Predicted effects of sequence changes in a minibinder against a chlamydial N-acetyltransferase domain

The target is an N-acetyltransferase domain-containing protein from Chlamydiota, and the chain used here may be one domain of a longer protein. Enzymes of this family transfer an acetyl group from acetyl-coenzyme A to a substrate. The binder is a 92-residue minibinder. All structures and binding outcomes described here are calculated, and none has been measured in the laboratory.

Target sequence: MNLETDFDIRYSTMDDFRYLKEWFTDERAVDDYPFSEKEKEEALKNWIGFSKFKASLTGLLGDAPVAIGTLFLMPYRKVAHHCSFYLMVDPKYRRQGIGTMMVKNLINLAKTRFRLEAVHVEVFEPSGLIPILKKLHFVEIIRQQNFVKVHGESRARLVWEVRT

Starting design: GPKRSVSPFVTLFDLFQADPGLWKVFSAALDLADDEDADDLDELERRIRAALADVRRHLRANYEPDDAENIFDVFRDHVALVHREALAAAAR

Folding the sequences together gives this model.
């Protein structure tokens, strides 16, 4: 795979819900998110719904969607200068640099379209997102040990941040 | 019933998860704002304002007054951005 020639980005549309739904078929996919399997359908609809104000990006290899990343903006003016995000990469295409390209583009979207000053992300440790965050100069700003239980195992909740 | 208070640390995603009715009225306003093909722009803008009034009414009915107004201001700005971009796209 050659990211320099084959990778592209477009704004997500509501039709991209089908790709999120497909990529979340693995029942362990929800383990990295705060919503449960019972809540998944509604959460994914709300996630892709952010395409309606152009806060969601779909990554492509050729014409094939391989990732969706979405900024979650804040409801109050006093904190509206920052956001968080979700990212899902097609499980079949992981560890090929797609996640890094997606986070780079999400940071750019936050800066240029929404004029934000910071992007943060919630992560449940261990996570494959952490190496990407380090590479892109995010800093761990919150650590809550044993905050989340998944299948009877305790995981730390982290918040990482980059200023734009 | 009791009105909601919103932590300033939740995102809009968290808010829509907790209040599907809010998402419904906001989504309707965004759909109107995204219209690039309106024959009558004045009528479209009247419909957008009416949809925003529905958003504001939902917030006022269900949220503490200061939260309702602060959240509405943010929503109005997002709807305005979408509409401005749709106008720019239509002009090309």
């Amino acid at each position: 795979m050659n990211l320099e020639t084959d990778f592209d980005i477009r704004y997500s549309t509501m039709d991209d819900f089908r790709y999120l739904k497909e990529w979340f078929t693995d029942e362990r996919a929800v383990d990295d998110y705060p919503f449960s399997e019972k809540e998944k359908e509604e959460a994914l609809k709300n996630w892709i719904g952010f395409s309606k104000f152009k806060a969601s990006l779909t990554g492509l290899l050729g014409d094939a969607p391989v990732a969706i990343g979405t900024l979650f903006l804040m409801p109050y003016r006093k904190v509206a200068h920052h956001c968080s995000f979700y990212l899902m990469v097609d499980p079949k295409y992981r560890r090929q640099g797609i996640g890094t390209m997606m986070v780079k583009n999400l940071i750019n979207l936050a800066k240029t379209r929404f004029r934000l000053e910071a992007v943060h992300v919630e992560v449940f440790e261990p996570s494959g997102l952490i190496p990407i965050l380090k590479k892109l100069h995010f800093v761990e700003i919150i650590r809550q040990q044993n905050f989340v239980k998944v299948h009877g195992e305790s995981r730390a909740r982290l918040v990482w941040e980059v200023r734009t | 019933g009791p009105k909601r208070s919103v932590s300033p640390f939740v995102t809009l995603f968290d808010l829509f998860q907790a209040d599907p009715g809010l998402w419904k009225v906001f989504s309707a306003a965004l759909d109107l704002a995204d219209d690039e093909d309106a024959d009558d722009l004045d009528e479209l803008e009247r419909r957008i304002r009416a949809a925003l009034a529905d958003v504001r009414r939902h917030l006022r009915a269900n949220y503490e007054p200061d939260d309702a107004e602060n959240i509405f201001d943010v929503f109005r700005d997002h709807v305005a951005l979408v509409h401005r971009e749709a106008l720019a796209a239509a002009a090309r």

In the starting model, the binder lies across two neighboring areas of the target. Its first two helices cover a helical surface. Phe13 sits among the target's Ala43, Asn46, Trp47, Phe50, Phe72 and Tyr86, while Leu12 reaches Phe50 and the loop residues Leu73, Met74 and Pro75. Helix 2 places Phe26 against Phe53, and Asp31 forms a salt bridge with Lys52. Helix 4 covers the loop from Pro75 to Arg77, using Asp67, Asn70, Ile71, Val74 and Asp77, and its far end meets Arg113 and Phe114 through Leu81 and Glu85. The site is therefore largely oily and aromatic, with a positively charged rim. Each mutant below is compared with the baseline, the best design at that point, which changes only when a mutant is predicted to bind better.

The first mutant combines four conservative swaps: Val10Thr in the loop before helix 1, Asp31Glu in helix 2, and Ile71Val and Asp77Glu in helix 4. It is predicted to bind about as well as the starting design, which remains the baseline. Glu31 keeps the salt bridge with the target's Lys52, and Glu77 keeps the one with Arg77. Val71 still covers Pro75, and residue 10 has only marginal contact either way. The likely reason for the small effect is that every swap preserves the general character of its side chain.

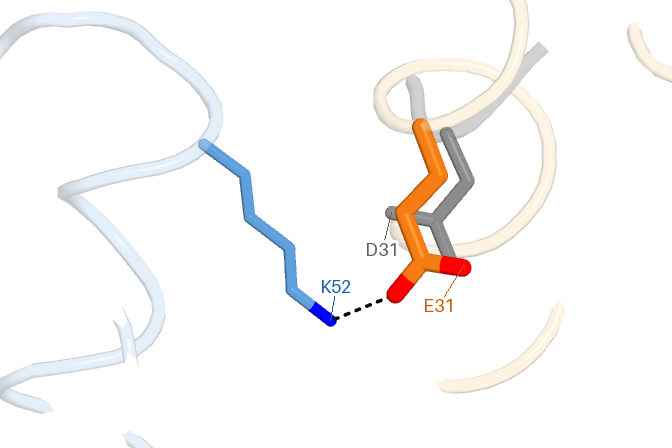
Close-up of the Asp31Glu swap, with the old side chain in gray, the new one in orange and the target's Lys52 in blue. Only one of the repeated predictions is pictured each time, with dashes for its possible hydrogen bonds; the discussion ignores those that don't recur across predictions.

The next mutant carries one swap, Phe26Leu, in the middle of helix 2. It is expected to be a stronger binder than the starting design and becomes the baseline. Phe26 rests against the target's Phe53, and Leu26 does the same with a smaller, still oily side chain. Nearby, Asp31 gains some side-chain contact with Lys52 beyond its salt bridge. Leucine may simply fit better in this space, though the contacts change too little to prove it.

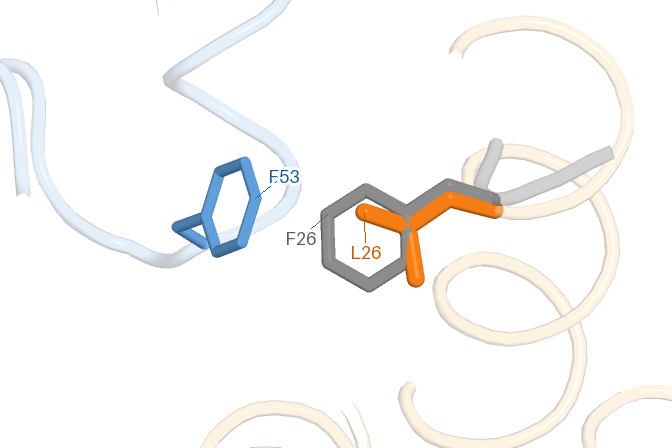
Close-up of the Phe26Leu swap, with the target's Phe53 drawn.

Asp31Ala removes the acidic group near the end of helix 2. This mutant is predicted to bind worse, so the Leu26 design stays the baseline. Asp31 pairs with the target's positively charged Lys52, whereas Ala31 has no lasting contact with the target. The binder's Trp23 also loses a hydrogen bond to Asn46. The loss of an attractive charge pair is the most direct explanation.

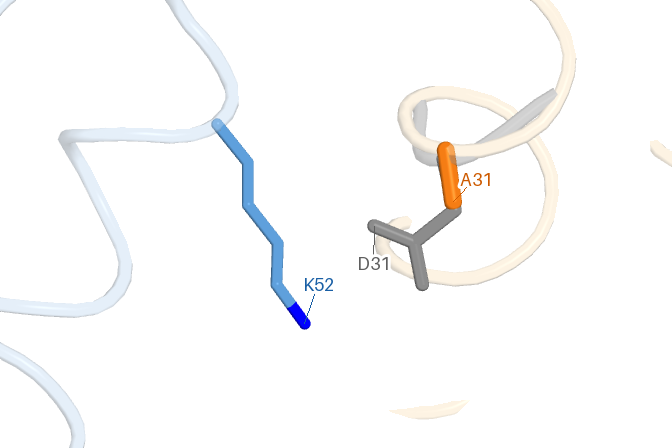
Close-up of the Asp31Ala swap, with the target's Lys52 drawn.

Four swaps in helix 4 come together in the following mutant: Asp67Trp, Ile71Leu, Asp73Tyr and Leu81Tyr. It is expected to be a weaker binder, and the baseline is unchanged. Trp67 still lies against the target's Tyr76 but loses the hydrogen bond that Asp67 makes there. Leu71 keeps Pro75 and loses Tyr76, Tyr73 finds no lasting contact, and Tyr81 keeps both Arg113 and Phe114. Binder residue Val6 also lets go of Tyr76, while Asn70 gains hydrogen bonds to the backbone of Pro75 and Arg77. Weakened contact around Tyr76 may explain the result, but the four swaps cannot be separated.

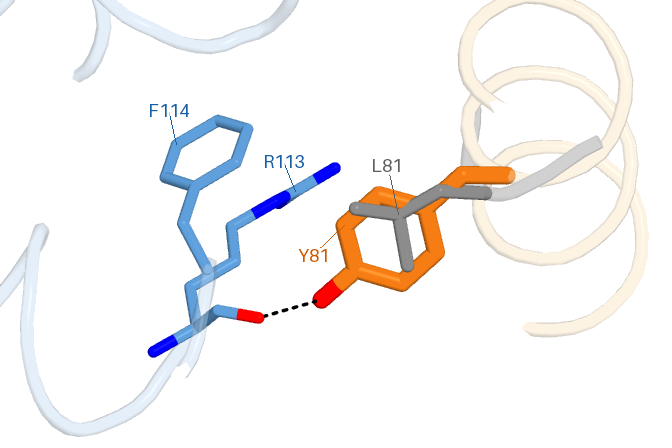
Close-up of the Leu81Tyr swap, with the target's Arg113 and Phe114 drawn.

Another group of four spans three helices: Leu12Ser in helix 1, Ser27Leu in helix 2, and Asp73Tyr and Leu81Phe in helix 4. This mutant is predicted to bind worse than the baseline, which is kept. Leu12 touches the target's Phe50, Phe53, Leu73, Met74 and Pro75; Ser12 retains only Phe50 among these side-chain contacts. Its backbone hydrogen bond to Leu73 survives, and its side chain adds another to the backbone of that residue. Leu27 still meets Lys52, while Phe81 keeps Arg113 but loses Phe114. A small polar serine in an oily pocket is a plausible cost, although its share of the drop is unknown.

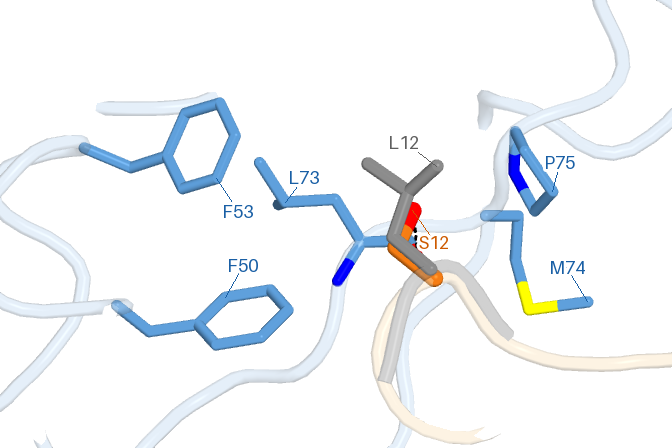
Close-up of the Leu12Ser swap, with the target's Phe50, Phe53, Leu73, Met74 and Pro75 drawn.

Val82Glu, in the second half of helix 4, puts an acid where the baseline has an oily side chain. The mutant is expected to be a weaker binder and is not carried forward. Val82 lies against the target's Phe53. Glu82 keeps that contact and gains salt bridges with Lys54 and Arg113, so the listed contacts alone would not suggest a loss. Placing a charged group beside an aromatic ring may cost more than the new pairs return.

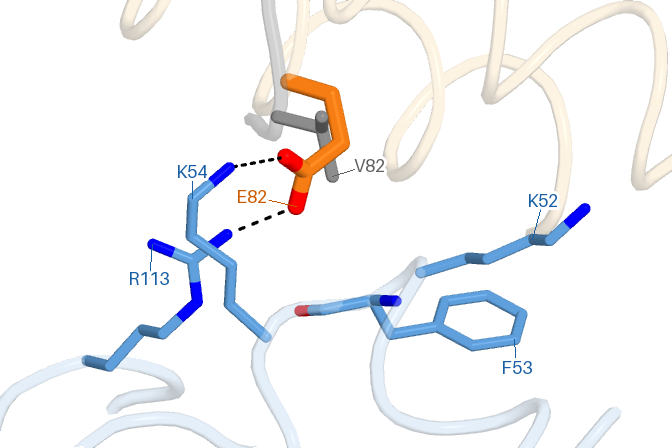
Close-up of the Val82Glu swap, with the target's Lys52, Phe53, Lys54 and Arg113 drawn.

Phe13Gln replaces the aromatic ring at the center of the helix 1 contact. This mutant is predicted to bind worse, leaving the baseline in place. Phe13 touches six target residues: Ala43, Asn46, Trp47, Phe50, Phe72 and Tyr86. Gln13 retains only Phe50, Phe72 and Tyr86, and neighboring Gln17 loses its contacts with Ala43 and Asn46. A polar amide is probably a poor substitute for a ring in such an aromatic setting.

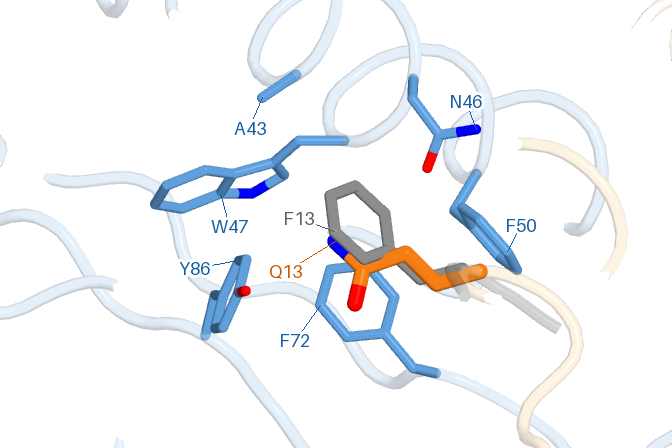
Close-up of the Phe13Gln swap, with the target's Ala43, Asn46, Trp47, Phe50, Phe72 and Tyr86 drawn.

One helical turn further on, Gln17Leu exchanges a polar side chain for an oily one. The mutant is predicted to bind about as well as the baseline, which stays as it is. Gln17 touches the target's Ala43 and hydrogen-bonds to Asn46; Leu17 instead lies against Glu42 and Asn46. Elsewhere, Trp23 exchanges a hydrogen bond to Asn46 for contact with Lys52, and Ser27 gains a hydrogen bond to Lys52. These gains and losses appear to balance.

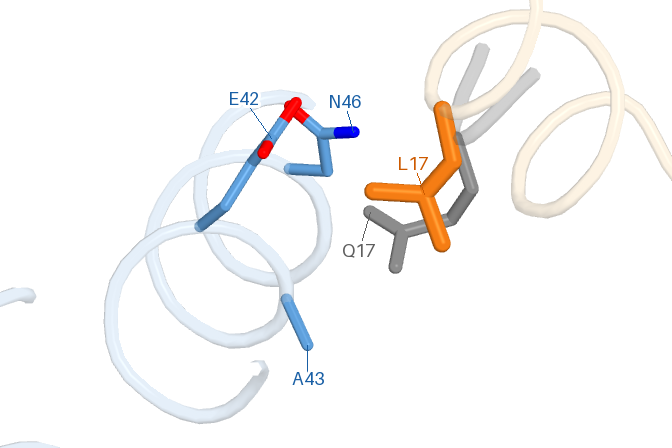
Close-up of the Gln17Leu swap, with the target's Glu42, Ala43 and Asn46 drawn.

The next mutant joins Leu12Ile and Phe13Tyr in helix 1 with Leu26Glu in helix 2 and Asp67Glu at the start of helix 4. It is expected to be a far weaker binder, and the baseline holds. In the baseline, residues 12 and 13 fill the oily center, Leu26 meets the target's Phe53, and Asp67 hydrogen-bonds to Tyr76. The mutant is not placed reliably on the target, so its new contacts cannot be read. The charge introduced opposite Phe53 is one possible cause, but nothing here isolates it from the other three swaps.

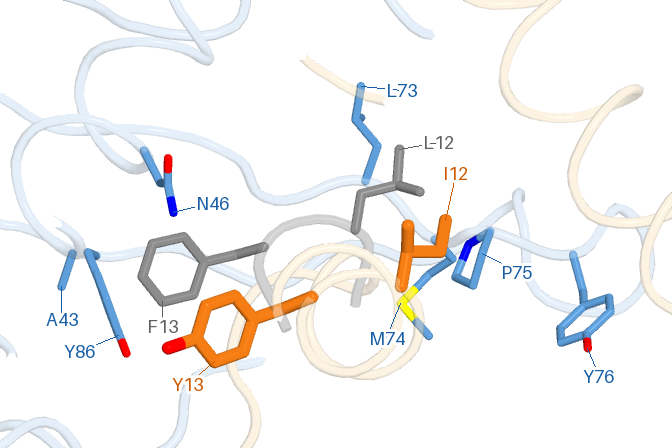
Close-up of the Phe13Tyr and Leu12Ile swaps, with the variant laid onto the earlier design's pose and the target's Ala43, Asn46, Leu73, Met74, Pro75, Tyr76 and Tyr86 drawn.

Phe13Trp, Phe16Pro, Leu26Ile and Ile71Phe are tested together next. This mutant is predicted to bind far worse, so it is set aside. Trp13 keeps all six of Phe13's target contacts and adds Phe35. Pro16, by contrast, gives up Phe50 and Phe53 for Asn46, Ile26 has only slight contact with Phe53, and Phe71 keeps Pro75 but loses Tyr76. Proline usually disrupts a helix when placed inside one, which makes Phe16Pro a likely contributor, though not a proven one.

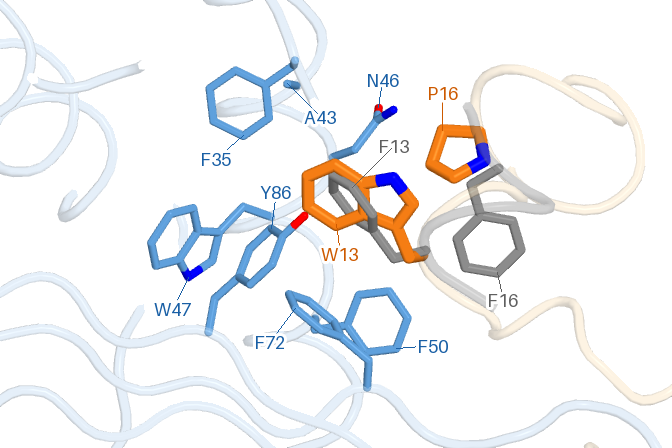
Close-up of the Phe13Trp and Phe16Pro swaps, with the target's Phe35, Ala43, Asn46, Trp47, Phe50, Phe72 and Tyr86 drawn.

Asn70Ser shortens a polar side chain facing the target's loop. The mutant is predicted to bind about equally well, and the baseline does not change. Asn70 rests against the target's Tyr76, and so does Ser70. The only other listed difference is the loss of contact between the binder's Gln17 and Ala43. Both residues are small and polar, which fits the lack of a clear effect.

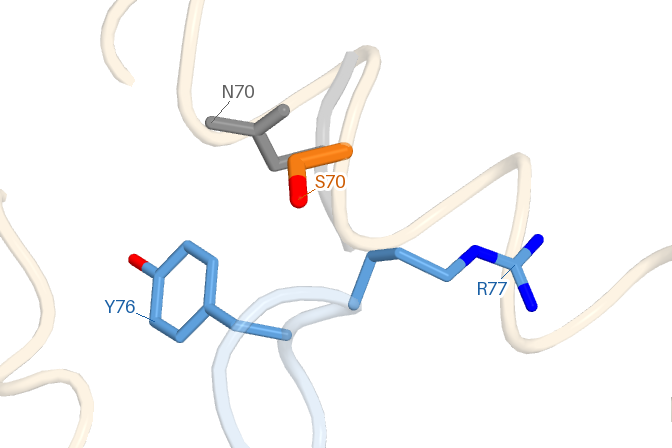
Close-up of the Asn70Ser swap, with the target's Tyr76 and Arg77 drawn.

A combined mutant brings in Asp14Glu and Gln17Leu in helix 1, Leu26Met in helix 2 and Asn70Ser in helix 4. It is predicted to bind better and becomes the new baseline. Leu17 again meets the target's Glu42 and Asn46, and Ser70 now hydrogen-bonds to the backbone of Arg77. Ser27 gains a hydrogen bond to Lys52, and Val74 reaches Ala80. On the other side, Met26 has no lasting contact with Phe53, and residue 14 touches nothing on the target before or after. Gln17Leu and Asn70Ser each make little difference alone, so the gain may come from the other two swaps or from the combination; the contacts do not settle which.

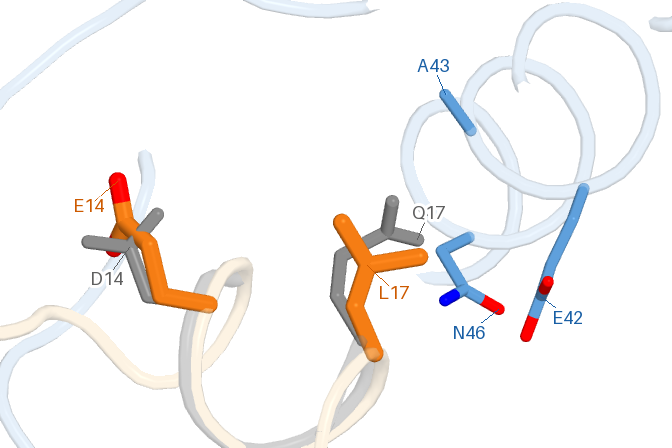
Close-up of the Gln17Leu and Asp14Glu swaps, with the target's Glu42, Ala43 and Asn46 drawn.

On this new baseline, Phe16Leu trims an aromatic side chain in helix 1. The mutant is predicted to bind about as well, and the baseline is retained. Phe16 touches the target's Phe50 and Phe53, while Leu16 keeps only Phe50. An oily side chain still covers Phe50, which may be enough at this position.

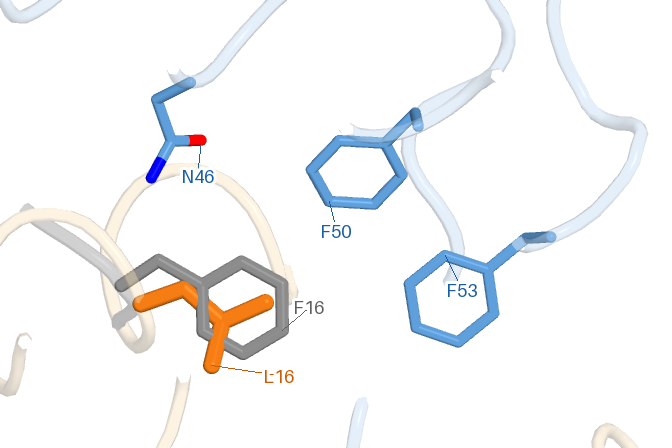
Close-up of the Phe16Leu swap, with the target's Asn46, Phe50 and Phe53 drawn.

Four scattered swaps follow: Phe9Ser in the first loop, Leu17Gln in helix 1, Glu36Gln in the loop after helix 2 and Arg76Glu in helix 4. Together they are predicted to leave binding about level with the baseline, which stands. Gln17 has only light contact with the target's Ala43 and Asn46, where Leu17 meets Glu42 and Asn46 more firmly. Residue 9 grazes Met74 in both versions, and residues 36 and 76 have no lasting contact in either. Most of these positions lie at the margin of the interface, consistent with the small effect.

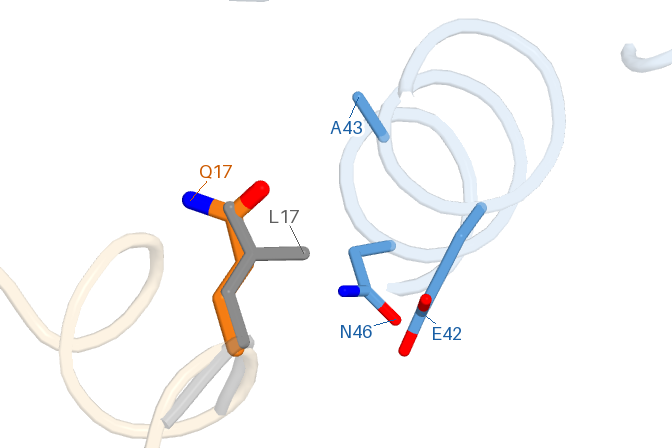
Close-up of the Leu17Gln swap, with the target's Glu42, Ala43 and Asn46 drawn.

Ser70Asn, Ile71Met, Val74Gln and Val82Trp alter four positions along helix 4. This mutant is expected to be a far weaker binder, and the baseline remains. Val74 touches the target's Pro75, Tyr76, Arg77 and Ala80; Gln74 gives up all four for a hydrogen bond to the backbone of Met74. Asn70 loses the hydrogen bond to Arg77, and Met71 loses Tyr76. Trp82 keeps Phe53 and adds Arg113 and Phe114, yet Leu81 loses Arg113. The lost oily contact at residue 74 may matter, but the effect belongs to the group.

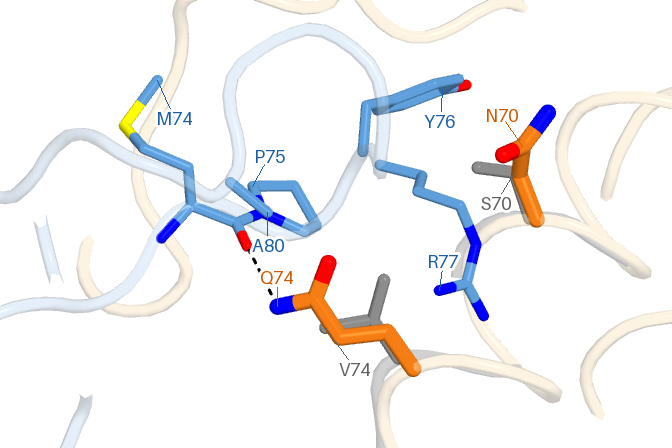
Close-up of the Val74Gln and Ser70Asn swaps, with the target's Met74, Pro75, Tyr76, Arg77 and Ala80 drawn.

In the loop near the binder's start, Val6Met lengthens an oily side chain. The mutant is predicted to bind about as well as the baseline, which is not replaced. Val6 lies against the target's Tyr76 and hydrogen-bonds to it through its backbone; Met6 has only slight contact there. Asp67 also loses its hydrogen bond to Tyr76, while Leu15 gains contact with Pro75. The contacts suggest a loss that the predicted outcome does not show.

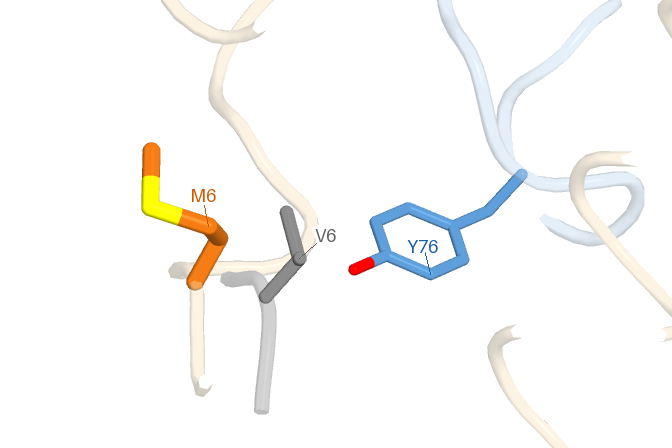
Close-up of the Val6Met swap, with the target's Tyr76 drawn.

Ser70Asp adds a negative charge at a position facing the target's loop. Predicted binding is about the same, and the baseline is kept. Ser70 hydrogen-bonds to the backbone of the target's Arg77. Asp70 preserves that bond and also rests against Tyr76, while neighboring Val74 loses Ala80. The retained hydrogen bond is consistent with the unchanged prediction.

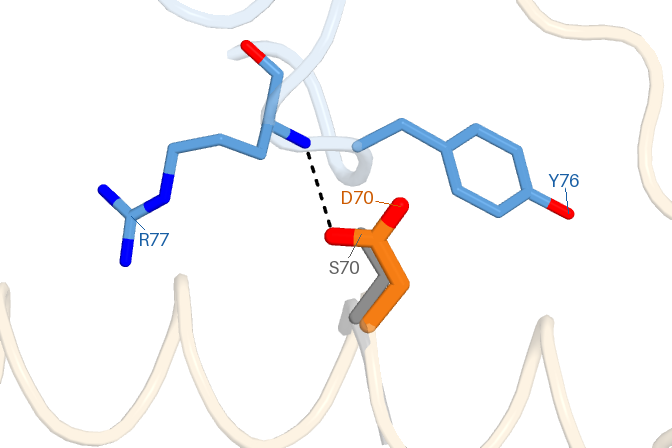
Close-up of the Ser70Asp swap, with the target's Tyr76 and Arg77 drawn.

Finally, one mutant combines Pro8Asp in the first loop with Asp73Asn, Val82Ala and Glu85Met in helix 4. It is predicted to bind worse, and the baseline is unchanged. Asp8 gains firmer contact with the target's Tyr76, and residue 73 stays marginal. Ala82, however, loses Phe53, and Met85 replaces a salt bridge with Arg113 by contacts with Tyr11 and Lys54. Leu81 loses Arg113 as well. Less oily cover and a missing charge pair are reasonable suspects, without a way to rank them.

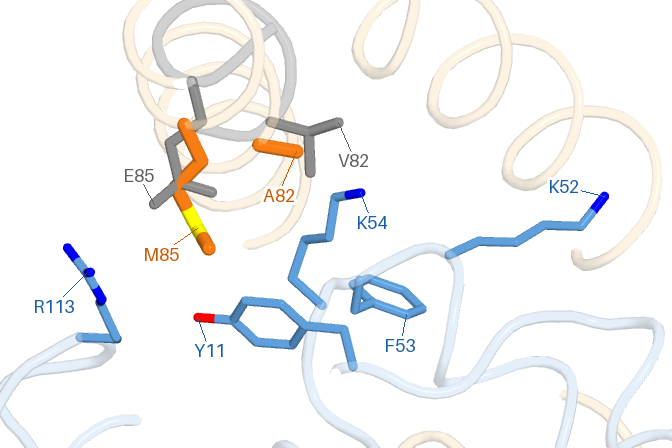
Close-up of the Glu85Met and Val82Ala swaps, with the target's Tyr11, Lys52, Phe53, Lys54 and Arg113 drawn.

The best design is therefore the combined mutant, which differs from the starting design by Asp14Glu, Gln17Leu, Phe26Met and Asn70Ser. It is predicted to bind far better than the starting design, and its modelled interface is confident.

Final design: GPKRSVSPFVTLFELFLADPGLWKVMSAALDLADDEDADDLDELERRIRAALADVRRHLRANYEPDDAESIFDVFRDHVALVHREALAAAAR

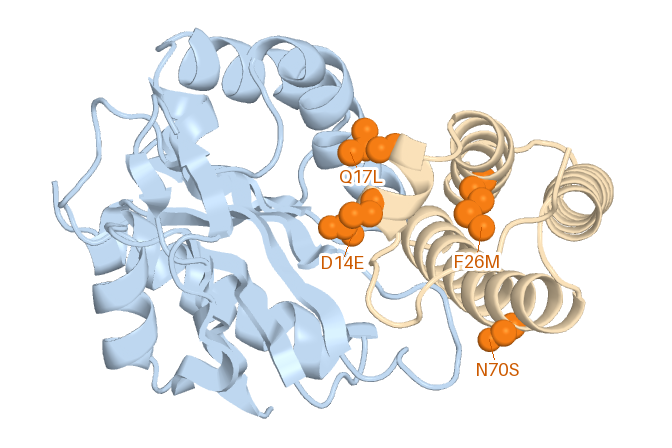
The whole final complex, with the target in pale blue, the binder in pale orange and the side chains that differ from the start shown as orange spheres.

Taken together, the predictions favor a binder that fills the target's oily, aromatic surface and pairs acids with its positive rim. Phe13 is the clearest anchor: glutamine alone weakens predicted binding there, while tyrosine and tryptophan appear only in losing groups. Leu12 and Val74 also carry much oily contact, and polar replacements at both occur in losing groups. Position 16 accepts phenylalanine or leucine, but proline inside this helix is best avoided. At position 26, leucine is predicted to be better than phenylalanine, and methionine belongs to the best combination.

Near Lys52, residue 31 should be acidic; alanine is predicted to be worse, whereas glutamate is tolerated in a conservative group. Asp77 and Glu85 pair with Arg77 and Arg113 in the same way, though the evidence for keeping Glu85 comes from a group. An acid is not helpful everywhere: at position 82, beside Phe53, valine is favored over glutamate despite the extra salt bridges. Positions 17 and 70 are more forgiving, with leucine or glutamine at the first and asparagine, serine or aspartate at the second giving similar predictions. For this target, the predictions favor keeping the oily center and the charge pairs intact while varying the more tolerant positions around them.